# Fitting a minibinder to a YkgJ family protein

A tryptophan sits in a loop of the target, a bacterial YkgJ family cysteine cluster protein, offering a broad aromatic ring amid hydrophobic and acidic neighbours. Facing it is a 70-residue minibinder with two helices.

Target sequence: MARMAKRAEKQEDLRFECTECGLCCTRRGKYAHVYLEDAEVDALARFLSLSRRAFLRRFTFVDELGWRQLRFPEQACPFLDQASGRCRVYPARPVQCRTFPFWREMIGPRGWTAEAKSLCEGVGRGRRYSRGEVEALFAQMDEWDGG

Starting binder: QEITEEELEIIDRLIKILRRLIRKLFFILYIISRSGGPSSSARSVIERAIDIMKDAILKLLELKRRRQRQ

Structure prediction before any mutation:
Amino acid sequence: MARMAKRAEKQEDLRFECTECGLCCTRRGKYAHVYLEDAEVDALARFLSLSRRAFLRRFTFVDELGWRQLRFPEQACPFLDQASGRCRVYPARPVQCRTFPFWREMIGPRGWTAEAKSLCEGVGRGRRYSRGEVEALFAQMDEWDGG
Amino acid sequence: QEITEEELEIIDRLIKILRRLIRKLFFILYIISRSGGPSSSARSVIERAIDIMKDAILKLLELKRRRQRQ
């Protein structure tokens, strides 16, 4: 009776560290898309010292639904360093990449889903993320997706 | 015969909502497709829902186009 049955499972199960496995930067399957909103286009263009127009032309396309996506030549993100597994534009990562794997769909009532564990080597390893940290990452993704 | 400004605004808002819902469903498909997740029937249901919503968007766009040209 001493223990409260609050949402403790999320807190206790949410460990993560990046192992530089490169899986999130590899286009695998039909739906592995990286979406770019205007702010992310601007940040990436600035980081790469390109004009917005040059960045759009070289690195992006617009899909049939009007969403801008990053091109993935050779089934990998153009910014993946294949040898190290590191992202060459890490400080300017799109929101989708910056928040991964902390998406609501990856985390259930009992912590990381089986899907999350299969998509990223670092899920369940490394330091513990507090509820506040996880909720802040959720909020970033919510705001990015329009609210 | 002409779409009113209010009706046009509603159509634009609905298209925006449908596009965003489709993108959310693509994230779900990404997750279950890479993980070897639920059965092919669950994936097929989501894919069918996306197709229905794409068709709805196309019909709404055509409605805007036809009314504005008359």

All structures and outcomes here are computed predictions, not laboratory measurements. Each round mutates the running best, initially the starting binder, and is compared with it. Residues belong to the binder unless marked as the target's.

## The middle of the first helix

Problem 1: What does R20K+F27V+R34D do along the first helix?

Solution: The design ranks about the same, so the start is kept. Val27 trades phenylalanine's contacts for target Trp103 and Glu105, and Lys20 moves from target Trp67 to Asp145. Asp34 removes a positive charge near target Arg28 but loses a backbone hydrogen bond. Gains and losses may cancel.

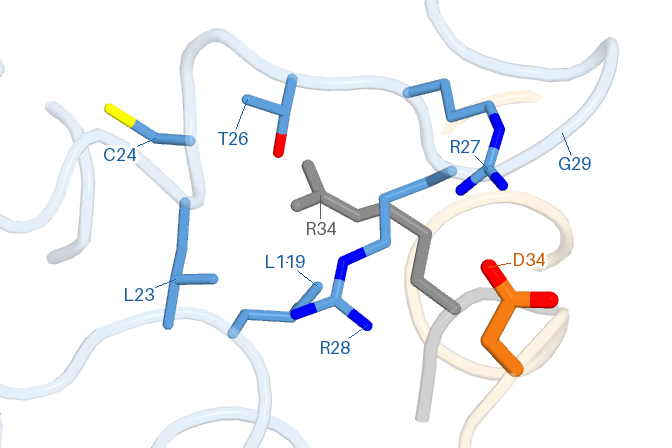
R34D is shown near target Leu23 and Arg28, with the old side chain gray, the new one orange and target residues blue. Here and below, any dashes link polar atoms that lie close in one sampled model; some don't hold up in repeat predictions, and the text doesn't count them.

Problem 2: How does R23N+F26L, which shortens two side chains, fare?

Solution: It underperforms in silico and is dropped. Arg23 forms salt bridges with target Glu37 and Asp145, whereas neutral Asn23 only touches target Tyr35. Leu26 shifts from target Tyr31 to His33. The lost charge pairing is a plausible cause, though neither mutation is isolated.

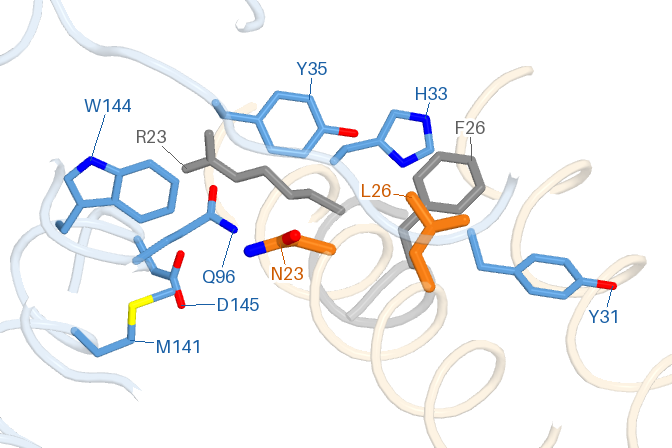
R23N+F26L is shown with target Tyr31, His33, Tyr35 and Asp145.

Problem 3: What follows from R23K+F26Y+F27M?

Solution: This design ranks better and becomes the running best. Lys23 preserves both salt bridges, while Tyr26 touches target His33 as well as Tyr31. Flexible Met27 keeps target Met141 and exchanges the old ring's other partners for target Trp103. The credit belongs to the combination.

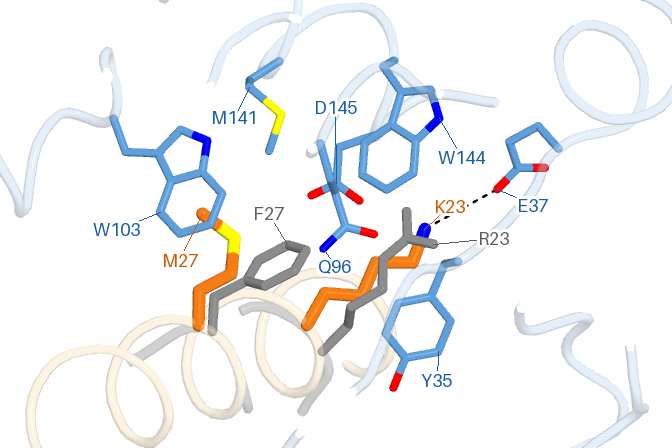
R23K+F27M is shown with target Glu37, Trp103, Met141 and Asp145.

## Around the target's Trp103 and Tyr31

Problem 4: How does R20K+Y30W+R34M compare?

Solution: It comes out about level and is not kept. Trp30 extends tyrosine's contacts to target Cys24, Arg27 and Phe100. However, Lys20 gives up a salt bridge to target Asp145 for backbone hydrogen bonds, and Met34 loses the bond to target Leu23. More contact need not improve a design.

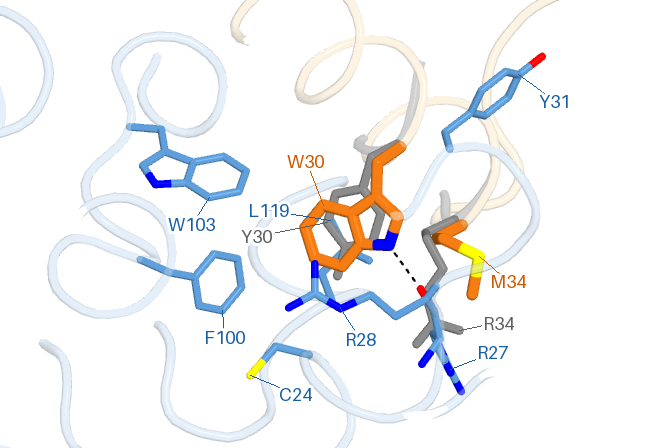
Y30W+R34M is shown with target Phe100, Trp103 and Leu119.

Problem 5: What happens with Y30Q+L58F, one mutation on each helix?

Solution: The ranking hardly moves, and the running best stands. Gln30 leaves target Trp103 and Leu119 but hydrogen-bonds to the backbone of target His33, perhaps in compensation. Phe58 loses leucine's contact with target Leu65.

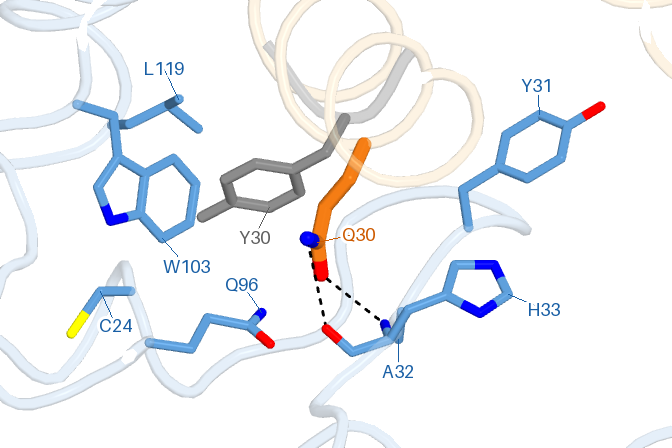
Y30Q is shown with target Tyr31, His33 and Trp103.

Problem 6: Where does R20A+R34F+L58P rank?

Solution: It roughly ties and is set aside. Ala20 loses the salt bridge, Phe34 lies against target Arg28 and Leu119, and Pro58 lets go of target Leu65. The original side chains seem dispensable here, although proline generally endangers a helix.

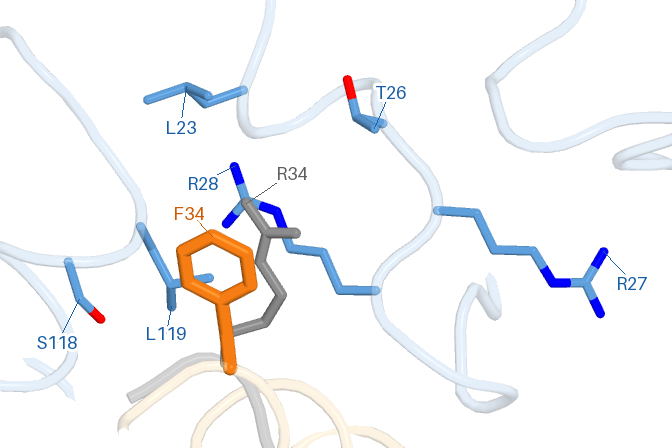
R34F is shown with target Arg28 and Leu119.

Problem 7: What is the effect of R20H+Y30Q?

Solution: The modelled interaction gets weaker, so neither mutation is kept. His20 replaces the salt bridge to target Asp145 with a hydrogen bond. Gln30 again loses tyrosine's packing, this time without the backbone bond of round 5, which may explain the difference.

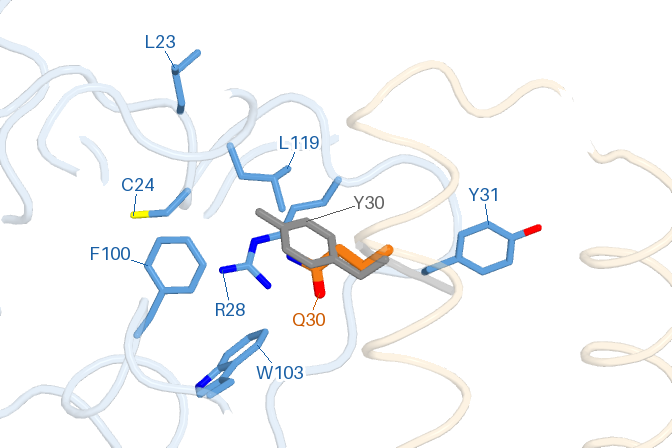
Y30Q is shown with target Arg28, Tyr31, Trp103 and Leu119.

Problem 8: How does the design respond to Y26W+I28Q+L58A?

Solution: It is inferior by the score and is discarded. Trp26 keeps tyrosine's partners, and Gln28, like isoleucine, only grazes target Glu105. Ala58 loses target Leu65, but that loss is tolerated in rounds 5 and 6. The contacts leave this result unexplained.

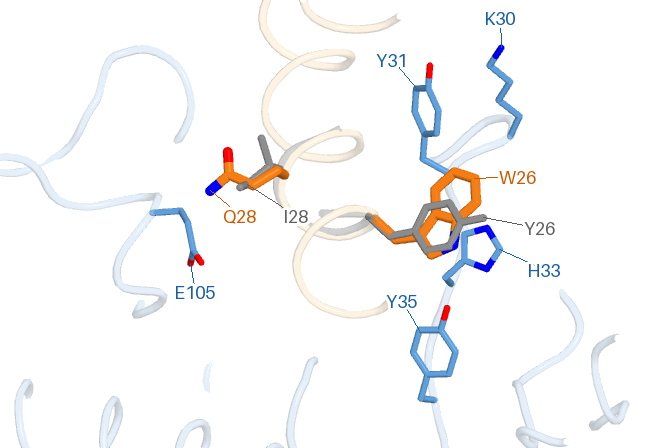
Y26W+I28Q is shown with target Tyr31, His33 and Glu105.

Problem 9: What does M27R+Y30W do on neighbouring helical turns?

Solution: The modelled interaction gets stronger, and both mutations join the running best. Arg27 still rests against target Trp103 and Met141, while its charged tip pairs with target Glu105 and Asp145. Trp30 adds target Cys24, Tyr31 and Phe100. Since Y30W is part of the tie in round 4, arginine may matter more, but it is not tested alone.

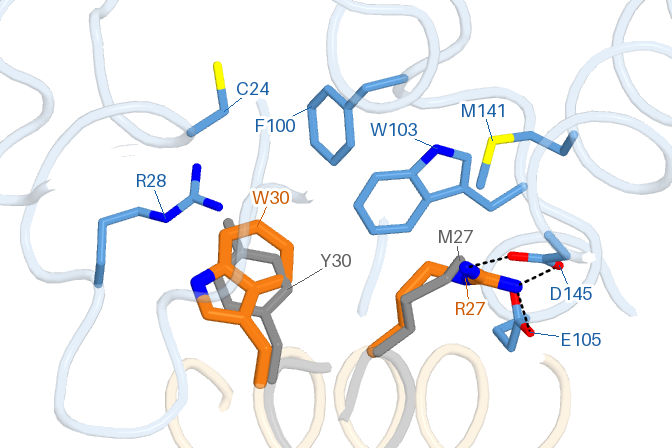
M27R+Y30W is shown with target Phe100, Trp103, Glu105 and Asp145.

Problem 10: What comes of K16Q+W30F?

Solution: Little changes by the score, and the running best stays. Gln16 gives up only a faint contact with target Gly146. Phe30 loses target Phe100 but retains target Trp103 and Leu119, suggesting that a smaller ring can serve.

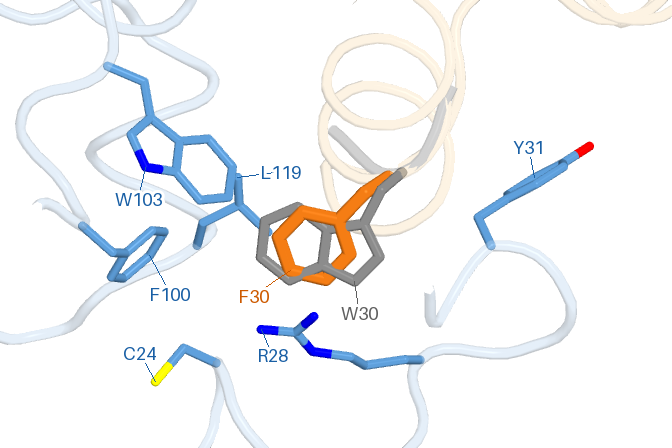
W30F is shown with target Phe100, Trp103 and Leu119.

## The charged edges of the site

Problem 11: How does R19K+R20K+L29Y fare?

Solution: It ranks worse and is dropped. Lys19 stays against target Trp67 but loses the salt bridge to target Glu37, and Lys20 loses target Gly146. Tyr29 keeps target Tyr31 and adds target Gly29, while Ser33 loses its contact there. Either the missing bridge or the bulkier residue 29 could be responsible.

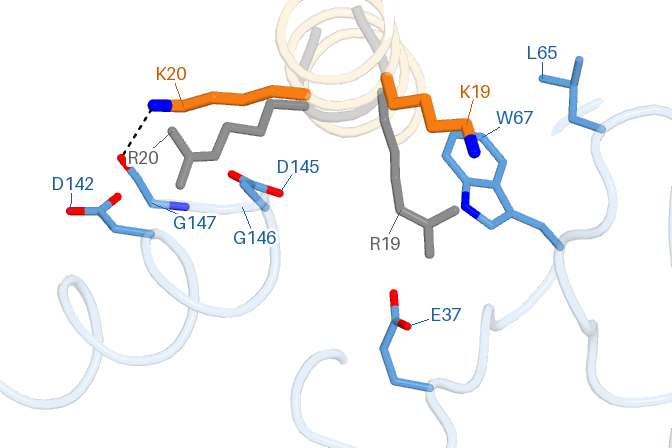
R19K+R20K is shown with target Glu37, Trp67 and Gly146.

Problem 12: What does L29W+R34D+E47W do across the two helices?

Solution: It underperforms in silico by a wide margin and is discarded. Glu47 pairs with target Lys30 and hydrogen-bonds to target Tyr31, and Trp47 does neither. Both new tryptophans lean on that tyrosine, possibly crowding it. Asp34 trades backbone hydrogen bonds for a salt bridge to target Arg28. Because R34D is tolerated in round 1, suspicion falls on the tryptophans.

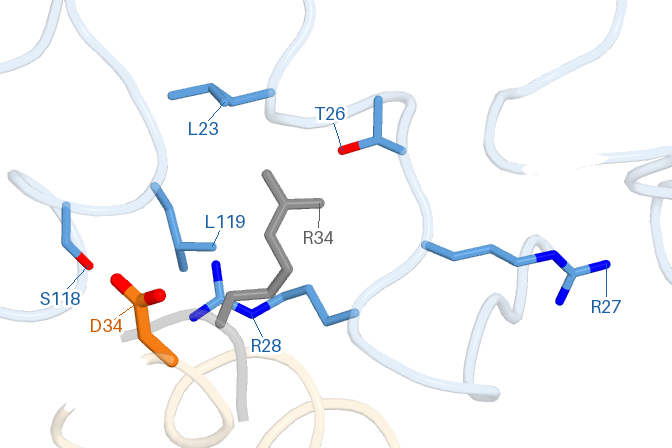
R34D is shown with target Leu23, Thr26 and Arg28.

Problem 13: Where does R19M+R27Y leave the design?

Solution: The modelled interaction weakens, and the running best stands. Met19 still touches target Trp67, and Tyr27 still touches target Trp103 and Met141. Gone are these positions' salt bridges to target Glu37, Glu105 and Asp145, which suggests that packing alone cannot replace charge on this acidic surface.

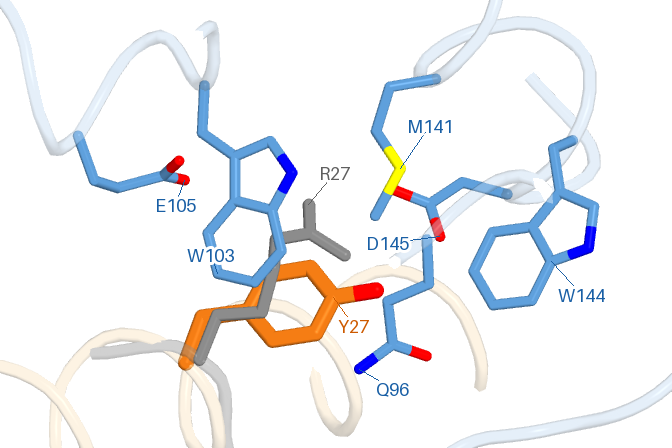
R27Y is shown with target Trp103, Glu105, Met141 and Asp145.

Problem 14: What is the result of R20E+R34Y?

Solution: The two designs rank about equally, so nothing is carried forward. Glu20 remains against target Asp145 despite their like charges. Tyr34 loses arginine's backbone hydrogen bonds but touches target Arg28 and Leu119. Neither position appears to need a positive charge.

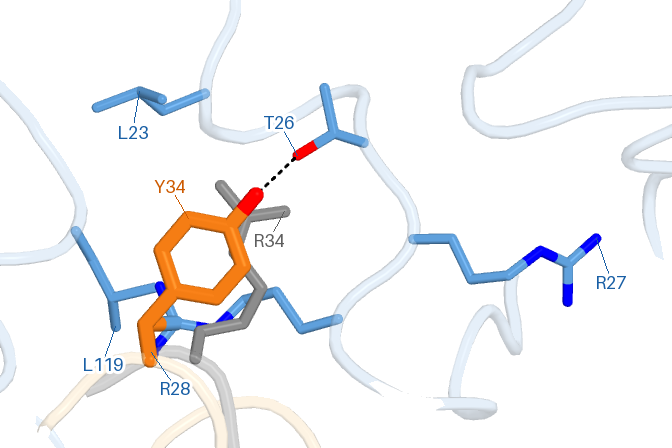
R34Y is shown with target Leu23, Arg28 and Leu119.

## The flanks of the first helix

Problem 15: How does K24I+R34M, which makes two charged positions hydrophobic, compare?

Solution: It is about even by the score and is not adopted. Ile24 loses lysine's salt bridge to target Asp145 and scarcely reaches the target. Met34 gives up the backbone bonds and settles against target Arg28 and Leu119.

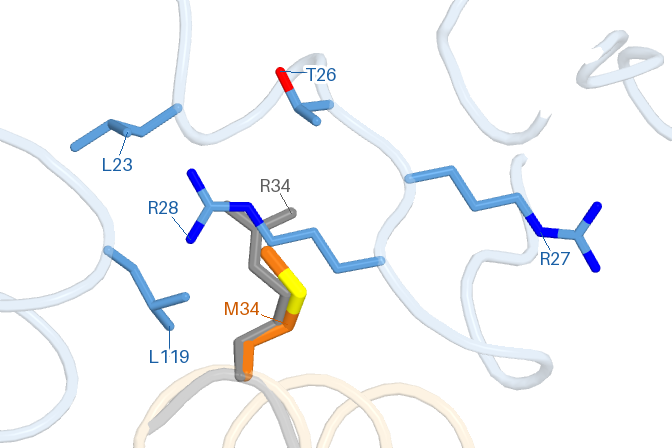
R34M is shown with target Arg28 and Leu119.

Problem 16: What happens with R19K+K24R+W30F?

Solution: The ranking is essentially unchanged, and the running best remains. Unlike in round 11, Lys19 keeps the bridge to target Glu37, so the bridge may matter more than which residue supplies it. Arg24 switches from target Asp145 to Glu105, and Phe30 again holds target Trp103 and Leu119.

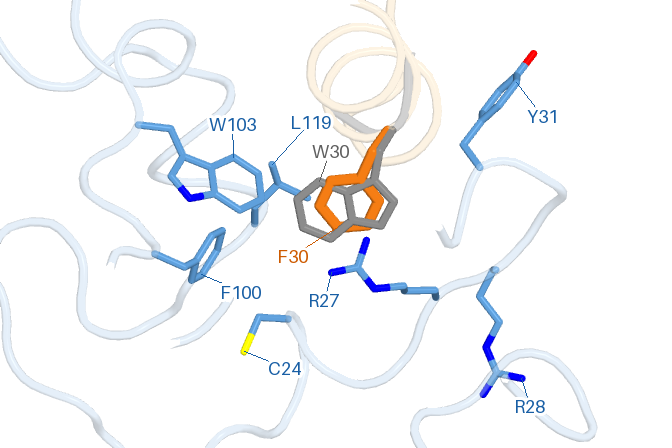
W30F is shown with target Arg27, Trp103 and Leu119.

Problem 17: What follows from adding two rings with I22W+R34Y?

Solution: The design ranks worse and is dropped. Trp22 touches target Leu65 instead of Trp67, and Tyr34 only brushes the target. Since R34Y is tolerated in round 14, bulk at position 22 is the likelier cause.

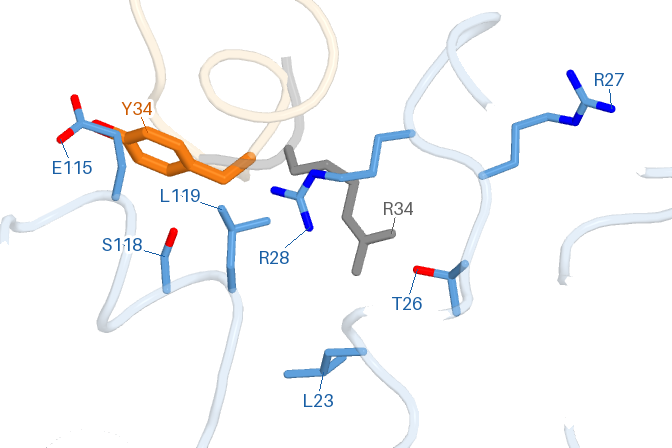
R34Y is shown with target Arg28, Ser118 and Leu119.

Problem 18: How does K24R+R34M fare?

Solution: It outperforms the running best in silico and replaces it. Arg24 pairs with target Glu105 instead of Asp145, and Met34 keeps target Leu119 while losing the backbone bonds. The design in round 15 differs only in having Ile24, so arginine is the better of the two here, plausibly through its salt bridge. Yet K24R is part of the tie in round 16, so its benefit may depend on the accompanying mutations.

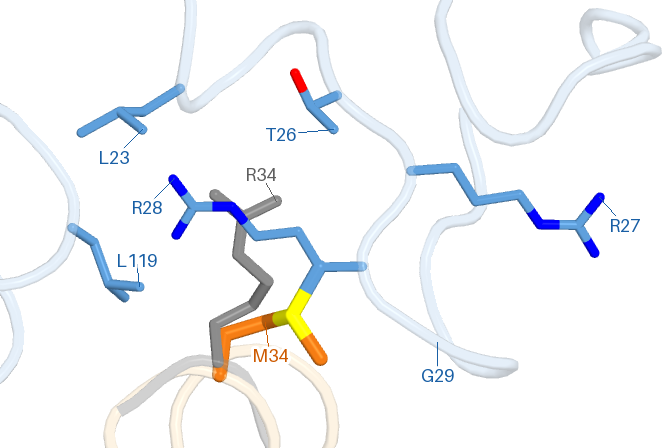
R34M is shown with target Leu23, Thr26 and Leu119.

## The interface as a whole

The overall best is the design from round 18, which ranks far better than the start and has a confidently predicted interface. Relative to the start, it carries R23K+K24R+F26Y+F27R+Y30W+R34M.

Final binder: QEITEEELEIIDRLIKILRRLIKRLYRILWIISMSGGPSSSARSVIERAIDIMKDAILKLLELKRRRQRQ

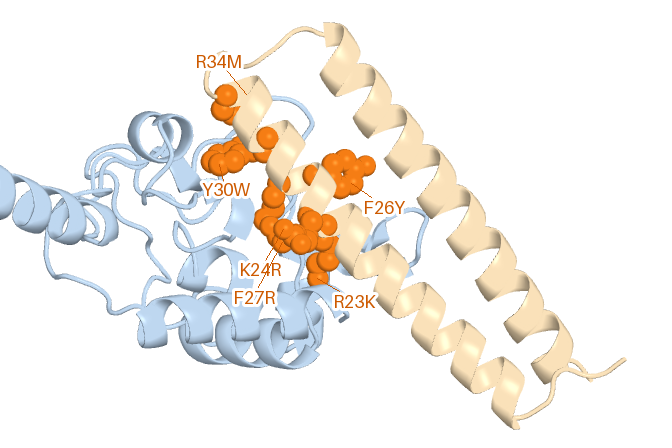
The final complex is shown with the target pale blue, the binder pale orange and the side chains that differ from the start as orange spheres.

The predictions favor long, positively charged side chains facing the target's acidic residues. Arg19 and Lys23 pair with target Glu37, Arg24 with target Glu105, and Arg27 with target Glu105 and Asp145. They also favor an aromatic ring at position 30 against target Trp103 and Leu119, where tryptophan or phenylalanine serves.

Around target Tyr31, the favored arrangement is Tyr26, a compact Leu29 and a hydrogen-bonding Glu47, while Ile22 suits target Trp67. Positions 20, 34 and 58 accept varied chemistry. The predictions argue against losing the salt bridges at positions 19, 23 and 27, and against large rings at 22, 29 and 47, though each warning rests on mutations made in combination.